# A helical minibinder on a KipI-family kinase inhibitor

The surface this binder covers has two parts: a set of strands with hydrophobic side chains bordered by charged ones, and a neighbouring region of loops rich in aromatics, glycine and proline. It belongs to a KipI-family sensor histidine kinase inhibitor from Dokdonia. All structures and outcomes here are computed predictions, and no binding has been measured.

Target sequence: MYYHNVHIFKLGENSWSIQWKSVPSRSLLLFLLAVKKNLAKEFDAEIIHTYTEILLKYVTIDSLSGNTIEDRFREIIKATIPQEDQKTRVHRIPVCYESLFGDDLDAYLEKTSLTLNQLIELHTKPLYTVYFMGFLPGFPYLEGLDKRLHIERKSIPSQNVKKGSVAIGGKQTGIYPQDSPGGWYTIGHSPSILFDVSKKQPSPFKAGDAIQFYAIDAKEYQRIKNQALTETVFPILEEEDER

Starting 70-residue binder: DDFDYFFADFLFEEFGKISFRSIYRVLQMLKEGKSVDEFSEEEKKALMVLVPGKKSGHELIQRIVDILLN

The predicted pose of the binder on its target:
Amino acid sequence: MYYHNVHIFKLGENSWSIQWKSVPSRSLLLFLLAVKKNLAKEFDAEIIHTYTEILLKYVTIDSLSGNTIEDRFREIIKATIPQEDQKTRVHRIPVCYESLFGDDLDAYLEKTSLTLNQLIELHTKPLYTVYFMGFLPGFPYLEGLDKRLHIERKSIPSQNVKKGSVAIGGKQTGIYPQDSPGGWYTIGHSPSILFDVSKKQPSPFKAGDAIQFYAIDAKEYQRIKNQALTETVFPILEEEDER
Amino acid sequence: DDFDYFFADFLFEEFGKISFRSIYRVLQMLKEGKSVDEFSEEEKKALMVLVPGKKSGHELIQRIVDILLN
């Protein structure tokens, strides 16, 4: 229950922060999303969330309430019920964990003292929670990376990380939706498309979704890549019941 | 569409962990003309979140800044 330990702050004339003192978790995220939905029903506002906070800005101010705006936020929070009966959407993302597909794979294994099989097992086992979409279209912020896989970013970033590169940096893992410089260790490559502006829904991911990686060999990689030349091939989407 | 060095360094490790209050405070300190030497360690982290917001690929950061400045 996330009705307590919530701090509400006014930030300027029309902006508010709603901050939970809880540590980030999937259950808190689902509650935040429900609160965000209910706030959007009542307020004409721009609303953004991160791990444990909501930022809200009014587009139109309504001062007719007998309560403070803060009191109204607390009422909405108290009335919010997470949708716990909804199925979790799981995107399965194929990854080829080979040196030709991950430029930093050998260095990563050396620095962490892991075998390739240990990396694959630890990287593919979790359901990674999508918290929010990042500053690049199609780049989800993920949570759930096993502590044994953590590594400080490279001291000298690569100039040319390829679209589809799967990488680890700090306490996070992710997949690059486009070519870019980057300082994370690339450990593999996915043929999946994370963003396509030509689609009705350009990104397959939503906050609250889960991502699970799975290992493929170079033959299967090429098969998926060839299919993607004629149509967008988003990650495989599965649904799992939450208990 | 291009990432810069901040994509690989600070932003992925710290973005989303810096509170909106800290970002707001730094924006106010910059508006007041205060020197970076006057910033706390948390405020310096918040400042670093803001710096890459002028580069390609930082739309969420720009939305946050736009919200907090108005």

The binder lays helix 1 along the loops and helices 2 and 4 across the strands. Each design is made from, and compared with, the best so far, called the baseline.

## Helix 1 and the edges of the interface

With A8I+F15H, predicted affinity is lower. In helix 1, Ala8 has no steady partner, while Phe15 rests against target Phe132 and Tyr141. The more polar histidine may suit those rings less well, but the variant cannot be placed reliably and neither substitution is isolated. The starting design stays the baseline.

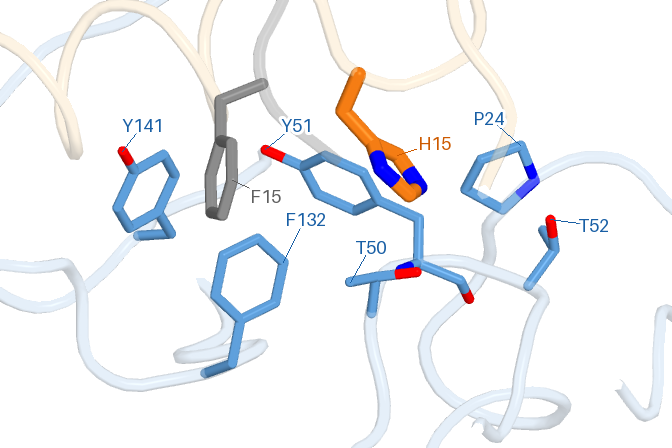
F15H is overlaid on the baseline pose near target Tyr51, Phe132 and Tyr141, with the old side chain gray, the new one orange and target residues blue. Dashes in these pictures mark polar contacts in a single prediction; a bond that most other predictions lack is treated as absent in the text.

A8N+L11F+R21P+R63M comes out behind in the prediction, with no dependable pose. In the baseline, binder Leu11 touches target Phe135, binder Arg21 lies on target Phe9 and Leu11, and binder Arg63 forms a salt bridge with target Glu46. Methionine cannot keep that bridge, and proline could disturb helix 2, though any of the four changes may contribute.

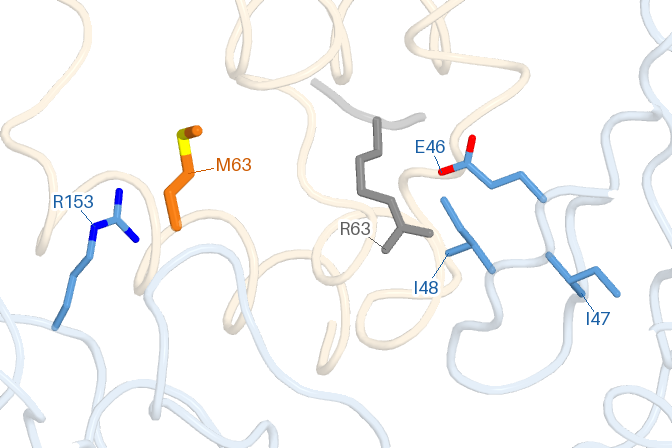
R63M is overlaid on the baseline pose beside target Glu46 and Ile48.

With E13D+S19T, the modelled interface improves. Glu13 in helix 1 pairs with target Arg153 but sits near the like charge of target Glu152. The shorter Asp13 keeps the salt bridge, escapes that close approach and hydrogen-bonds to target Trp184. In the following binder loop, Thr19 settles against target Glu53, which serine only grazes. Either change could explain the gain, and both enter the baseline.

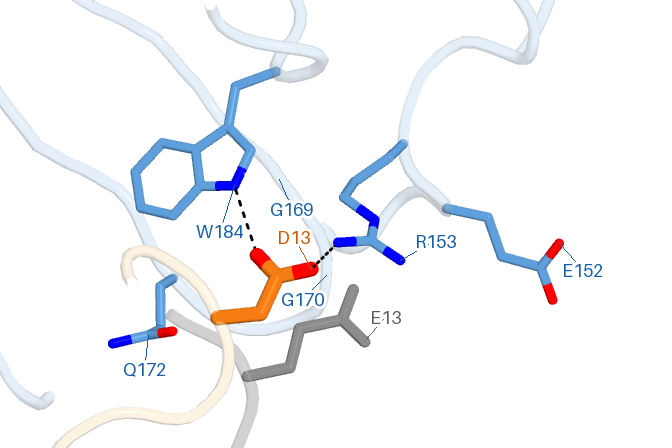
E13D is shown with target Glu152, Arg153 and Trp184.

## The phenylalanines of helices 1 and 2

F12I+F20R makes the modelled interaction much weaker. Binder Phe12 nestles among target Leu136, Phe139, Tyr176 and Trp184, while binder Phe20 covers target Thr50, Glu53, Ile54 and Leu55. The new contacts cannot be assigned, but shrinking one hydrophobic side chain and putting a charge in place of the other plausibly costs packing in both regions.

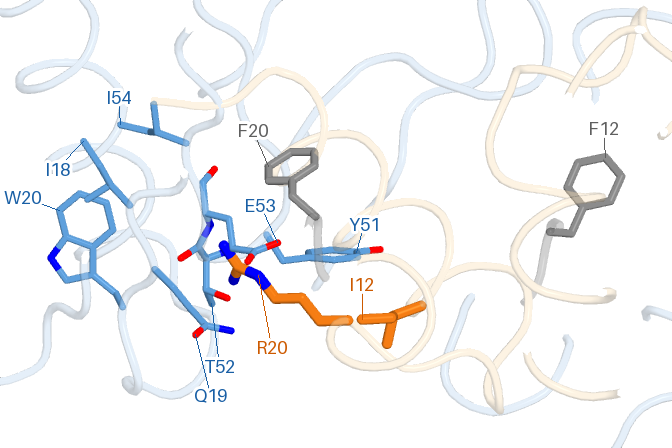
F12I+F20R is overlaid on the baseline pose, with target Gln19, Tyr51, Glu53 and Ile54 drawn.

For F12T+F20I, predicted affinity is far lower, and no reliable placement emerges. Position 20 stays hydrophobic here, so an added charge cannot be the common explanation. Both replacements are smaller and β-branched, and may fill the phenylalanine sites poorly while also being less comfortable in a helix.

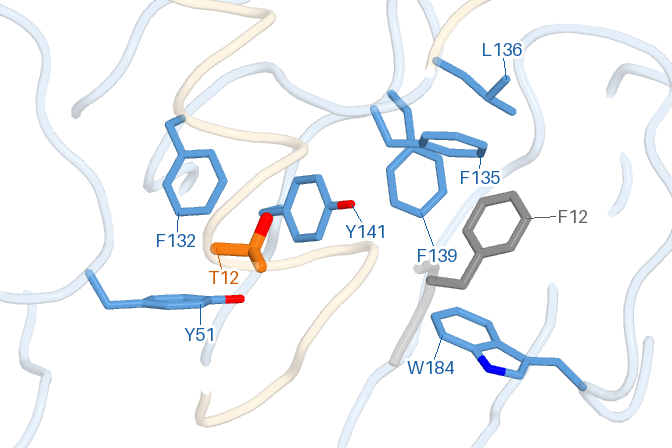
F12T is overlaid on the baseline pose among target Leu136, Phe139, Tyr141 and Trp184.

## Around the aromatic contacts

D9F+R21I comes out far behind in the prediction. Asp9 in helix 1 makes a salt bridge with target Arg153 and a hydrogen bond to the backbone of target Gly183, neither of which a phenyl ring can supply. That is a likely cost, although the pose is unresolved and binder Arg21, which lies against the strands, changes too.

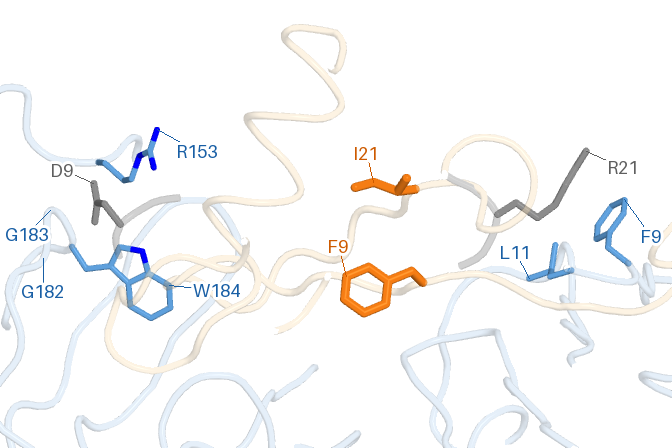
D9F+R21I is overlaid on the baseline pose near target Arg153, Gly183, Phe9 and Leu11.

With L11W+R21V, the modelled interface deteriorates sharply, leaving no trustworthy contacts to read. Tryptophan may be too bulky where binder Leu11 meets target Phe135. Valine, for its part, may be too short to reach target Phe9 and Leu11 as the long arginine does.

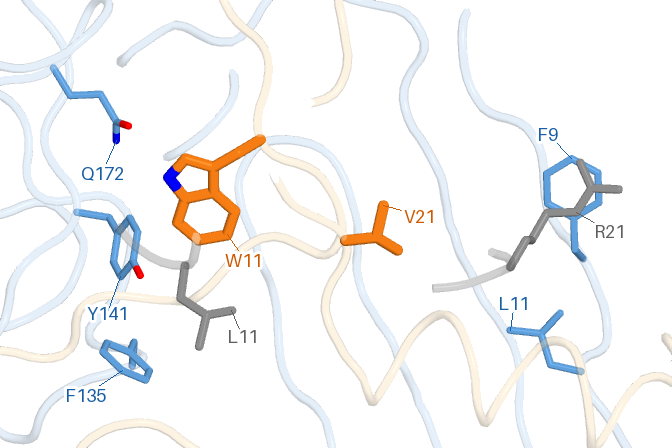
L11W+R21V is overlaid on the baseline pose near target Phe135, Tyr141, Phe9 and Leu11.

Y5N+F20M gives a much lower predicted affinity. Tyr5, early in helix 1, leans on target Gln159 and Pro181, and binder Phe20 sits on the strands. Each substitution removes a broad, rigid ring, which could reduce packing, but the variant's position is too uncertain to confirm this.

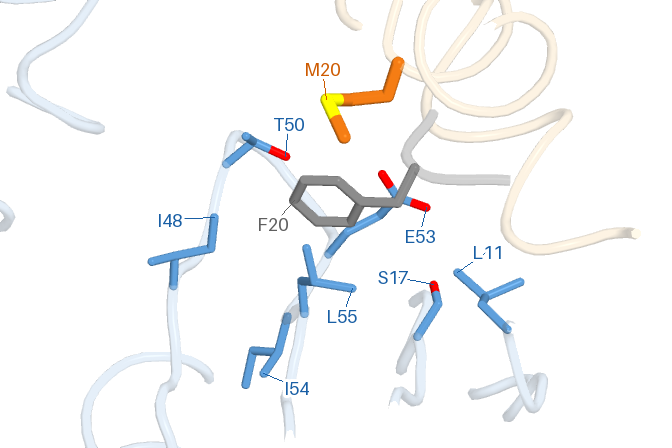
F20M is overlaid on the baseline pose beside target Thr50, Glu53, Ile54 and Leu55.

## Helix 4 and the ends of helix 1

With G16A+I67Y, the modelled interaction gets much weaker and the pose becomes indeterminate. Gly16, late in helix 1, just brushes target Thr50, Tyr51 and Phe132. Ile67 in helix 4 fits among target Glu46, Ile48, Leu55 and Lys57, where a tyrosine may be too large. The alanine's share is unknown.

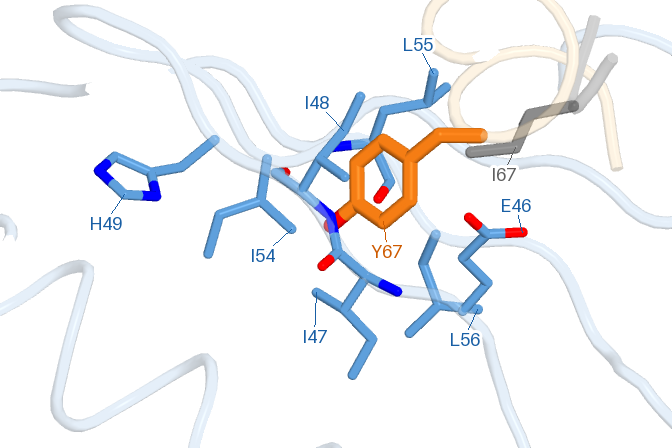
I67Y is overlaid on the baseline pose against target Glu46, Ile48 and Leu55.

Y5N+F15L comes out behind in the prediction. Binder Asn5 retains target Pro181 but loses Gln159. Binder Leu15 retains target Phe132 but loses Gly134 and Tyr141, and nearby binder Phe12 trades some of its partners. As with the earlier histidine, this suggests that position 15 benefits from a full phenyl ring, though neither design tests it alone.

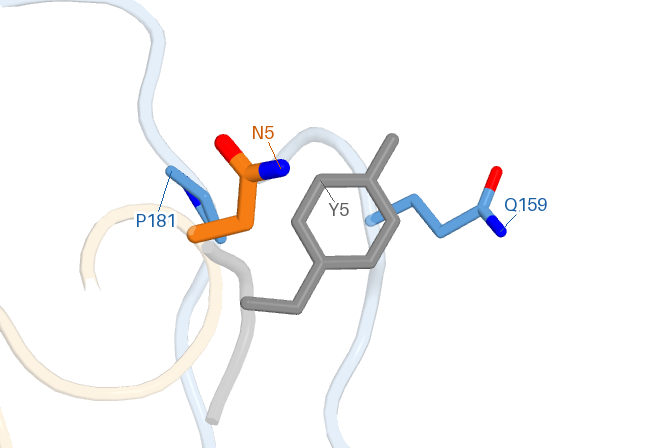
Y5N is shown with target Gln159 and Pro181.

For I67A+L68E, predicted affinity is far lower. Binder Ile67 and Leu68 together cover target Ile48, Leu55 and Leu11. No credible pose is available, but alanine would probably leave a gap and glutamate would bring a charge onto this hydrophobic patch. The baseline still carries only E13D+S19T.

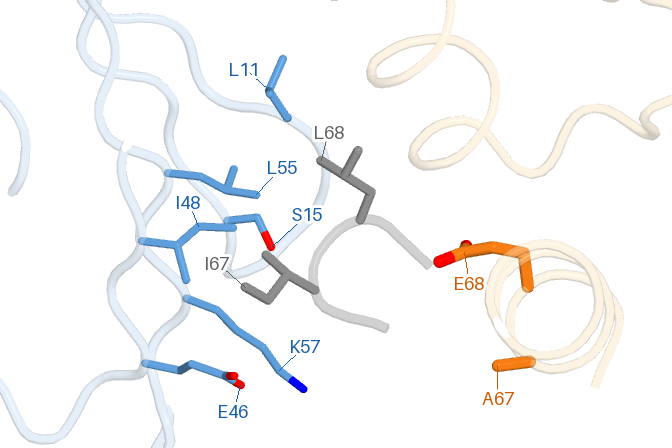
I67A+L68E is overlaid on the baseline pose near target Leu11, Ile48, Leu55 and Lys57.

## The target's loops and adjoining strands

With F7T+A8M+F12M+E59Q, the modelled interaction gets stronger. In helix 1, Thr7 hydrogen-bonds to target Arg153, whereas Phe7 has no steady partner. Ala8 touches only target Pro181, but the long Met8 reaches target Phe135, Leu136, Phe139, Tyr176 and Pro177. Binder Met12 keeps target Phe139 and Trp184, gives up Leu136 and Tyr176, and adds Tyr141.

The flexible methionines thus appear to share the area that the phenylalanine covered. In helix 4, previously unengaged position 59 gains a main-chain hydrogen bond with target Phe135. Credit cannot be divided, and all four substitutions join the baseline.

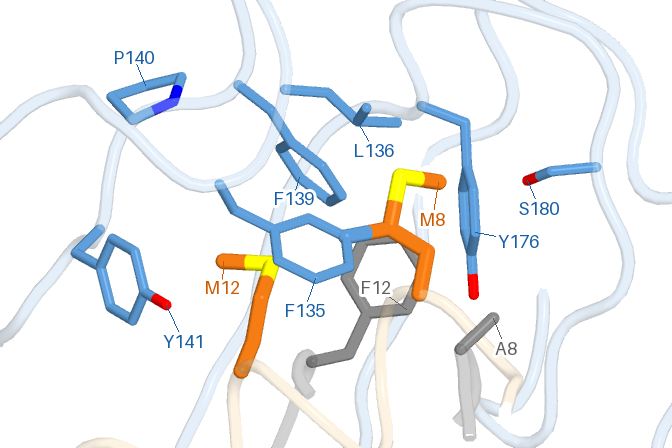
F12M+A8M is shown among target Phe135, Leu136, Phe139, Tyr141 and Tyr176.

With D9I+L68F, the modelled interface deteriorates greatly. Binder Asp9 now pairs with target Arg153 and hydrogen-bonds to target Tyr176 and the backbone of Gly183 and Trp184. An isoleucine side chain offers none of this. Phenylalanine at binder position 68 might also crowd target Leu11 and Leu55, but without a settled pose both explanations remain inferences.

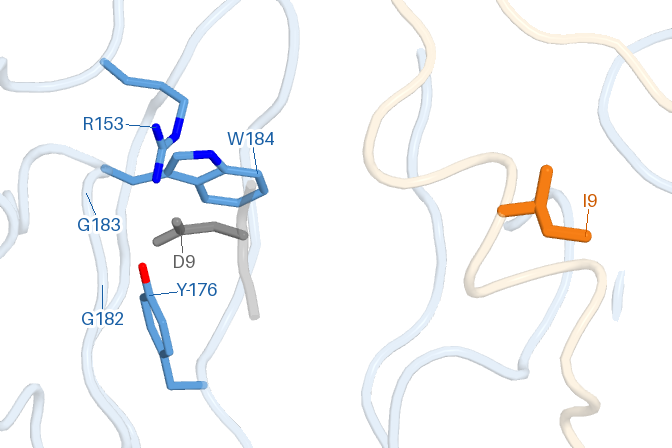
D9I is overlaid on the baseline pose beside target Arg153, Tyr176, Gly183 and Trp184.

For G16P+L60I, predicted affinity is higher. Where glycine only skims target Tyr51, binder Pro16 presses against target Tyr51 and Tyr141. Proline packs well with aromatic rings and may be tolerated because helix 1 is about to end. In helix 4, Ile60 only grazes target Ile48, Phe132 and Gly134, which leucine contacts firmly. The contacts point toward the proline without isolating it, and both substitutions are carried forward.

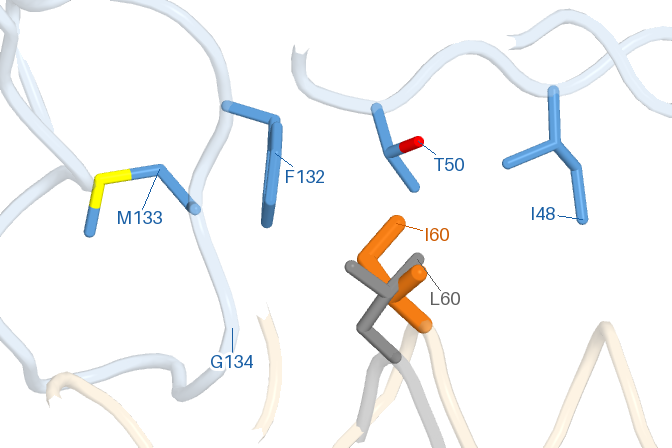
L60I is shown with target Ile48, Phe132, Met133 and Gly134.

D9Y+P16T+F20M+R21E comes out far behind in the prediction. It removes the binder's Asp9 carboxylate, the proline against the target tyrosines and the Phe20 ring, and it puts an acid where binder Arg21 meets target Phe9. The complex cannot be modelled with confidence, so these possible costs cannot be separated. The baseline is unchanged.

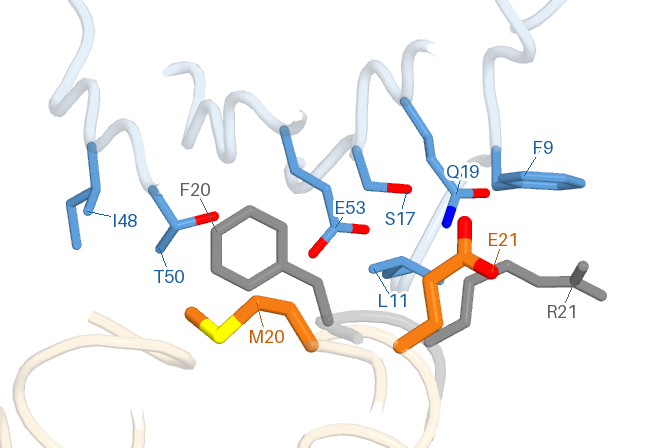
F20M+R21E is overlaid on the baseline pose near target Phe9, Ser17, Thr50 and Glu53.

## The whole interface

The best design carries F7T+A8M+F12M+E13D+G16P+S19T+E59Q+L60I. It comes out far ahead of the start in the prediction, with moderate confidence in its modelled interface.

Final sequence: DDFDYFTMDFLMDEFPKITFRSIYRVLQMLKEGKSVDEFSEEEKKALMVLVPGKKSGHQIIQRIVDILLN

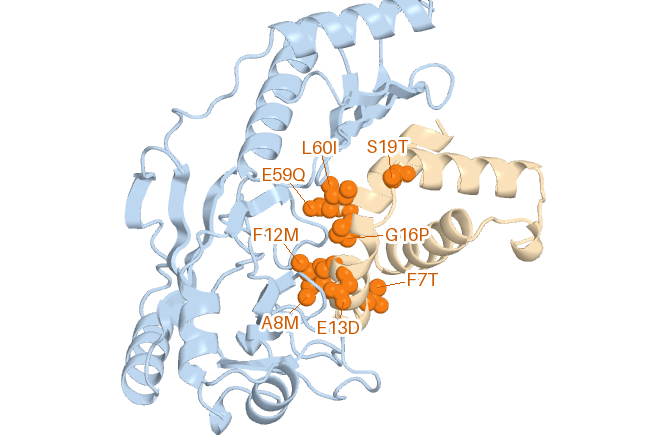
The final complex has the target in pale blue and the binder in pale orange, with side chains that differ from the start as orange spheres.

Because substitutions always come in groups, the preferences at single positions are inferred. Along the target's loops, the predictions favor binder Asp9 for hydrogen bonds to target Tyr176 and Gly183, and binder Asp13 for pairing with target Arg153. Against the target's aromatics, they favor flexible hydrophobic methionines at binder positions 8 and 12, phenylalanine at 15 and proline at 16.

On the strands, they favor keeping the binder's Phe20 ring, the long Arg21, the aliphatic Ile67 and Leu68, and Arg63 opposite target Glu46, with binder Thr19 beside target Glu53. The changes to avoid are those seen in designs with lower predicted affinity: replacing the acid at 9 with a hydrophobic or aromatic residue, giving up phenylalanine at 15 or 20, shortening the side chain at 21, and altering size or charge at 67 and 68.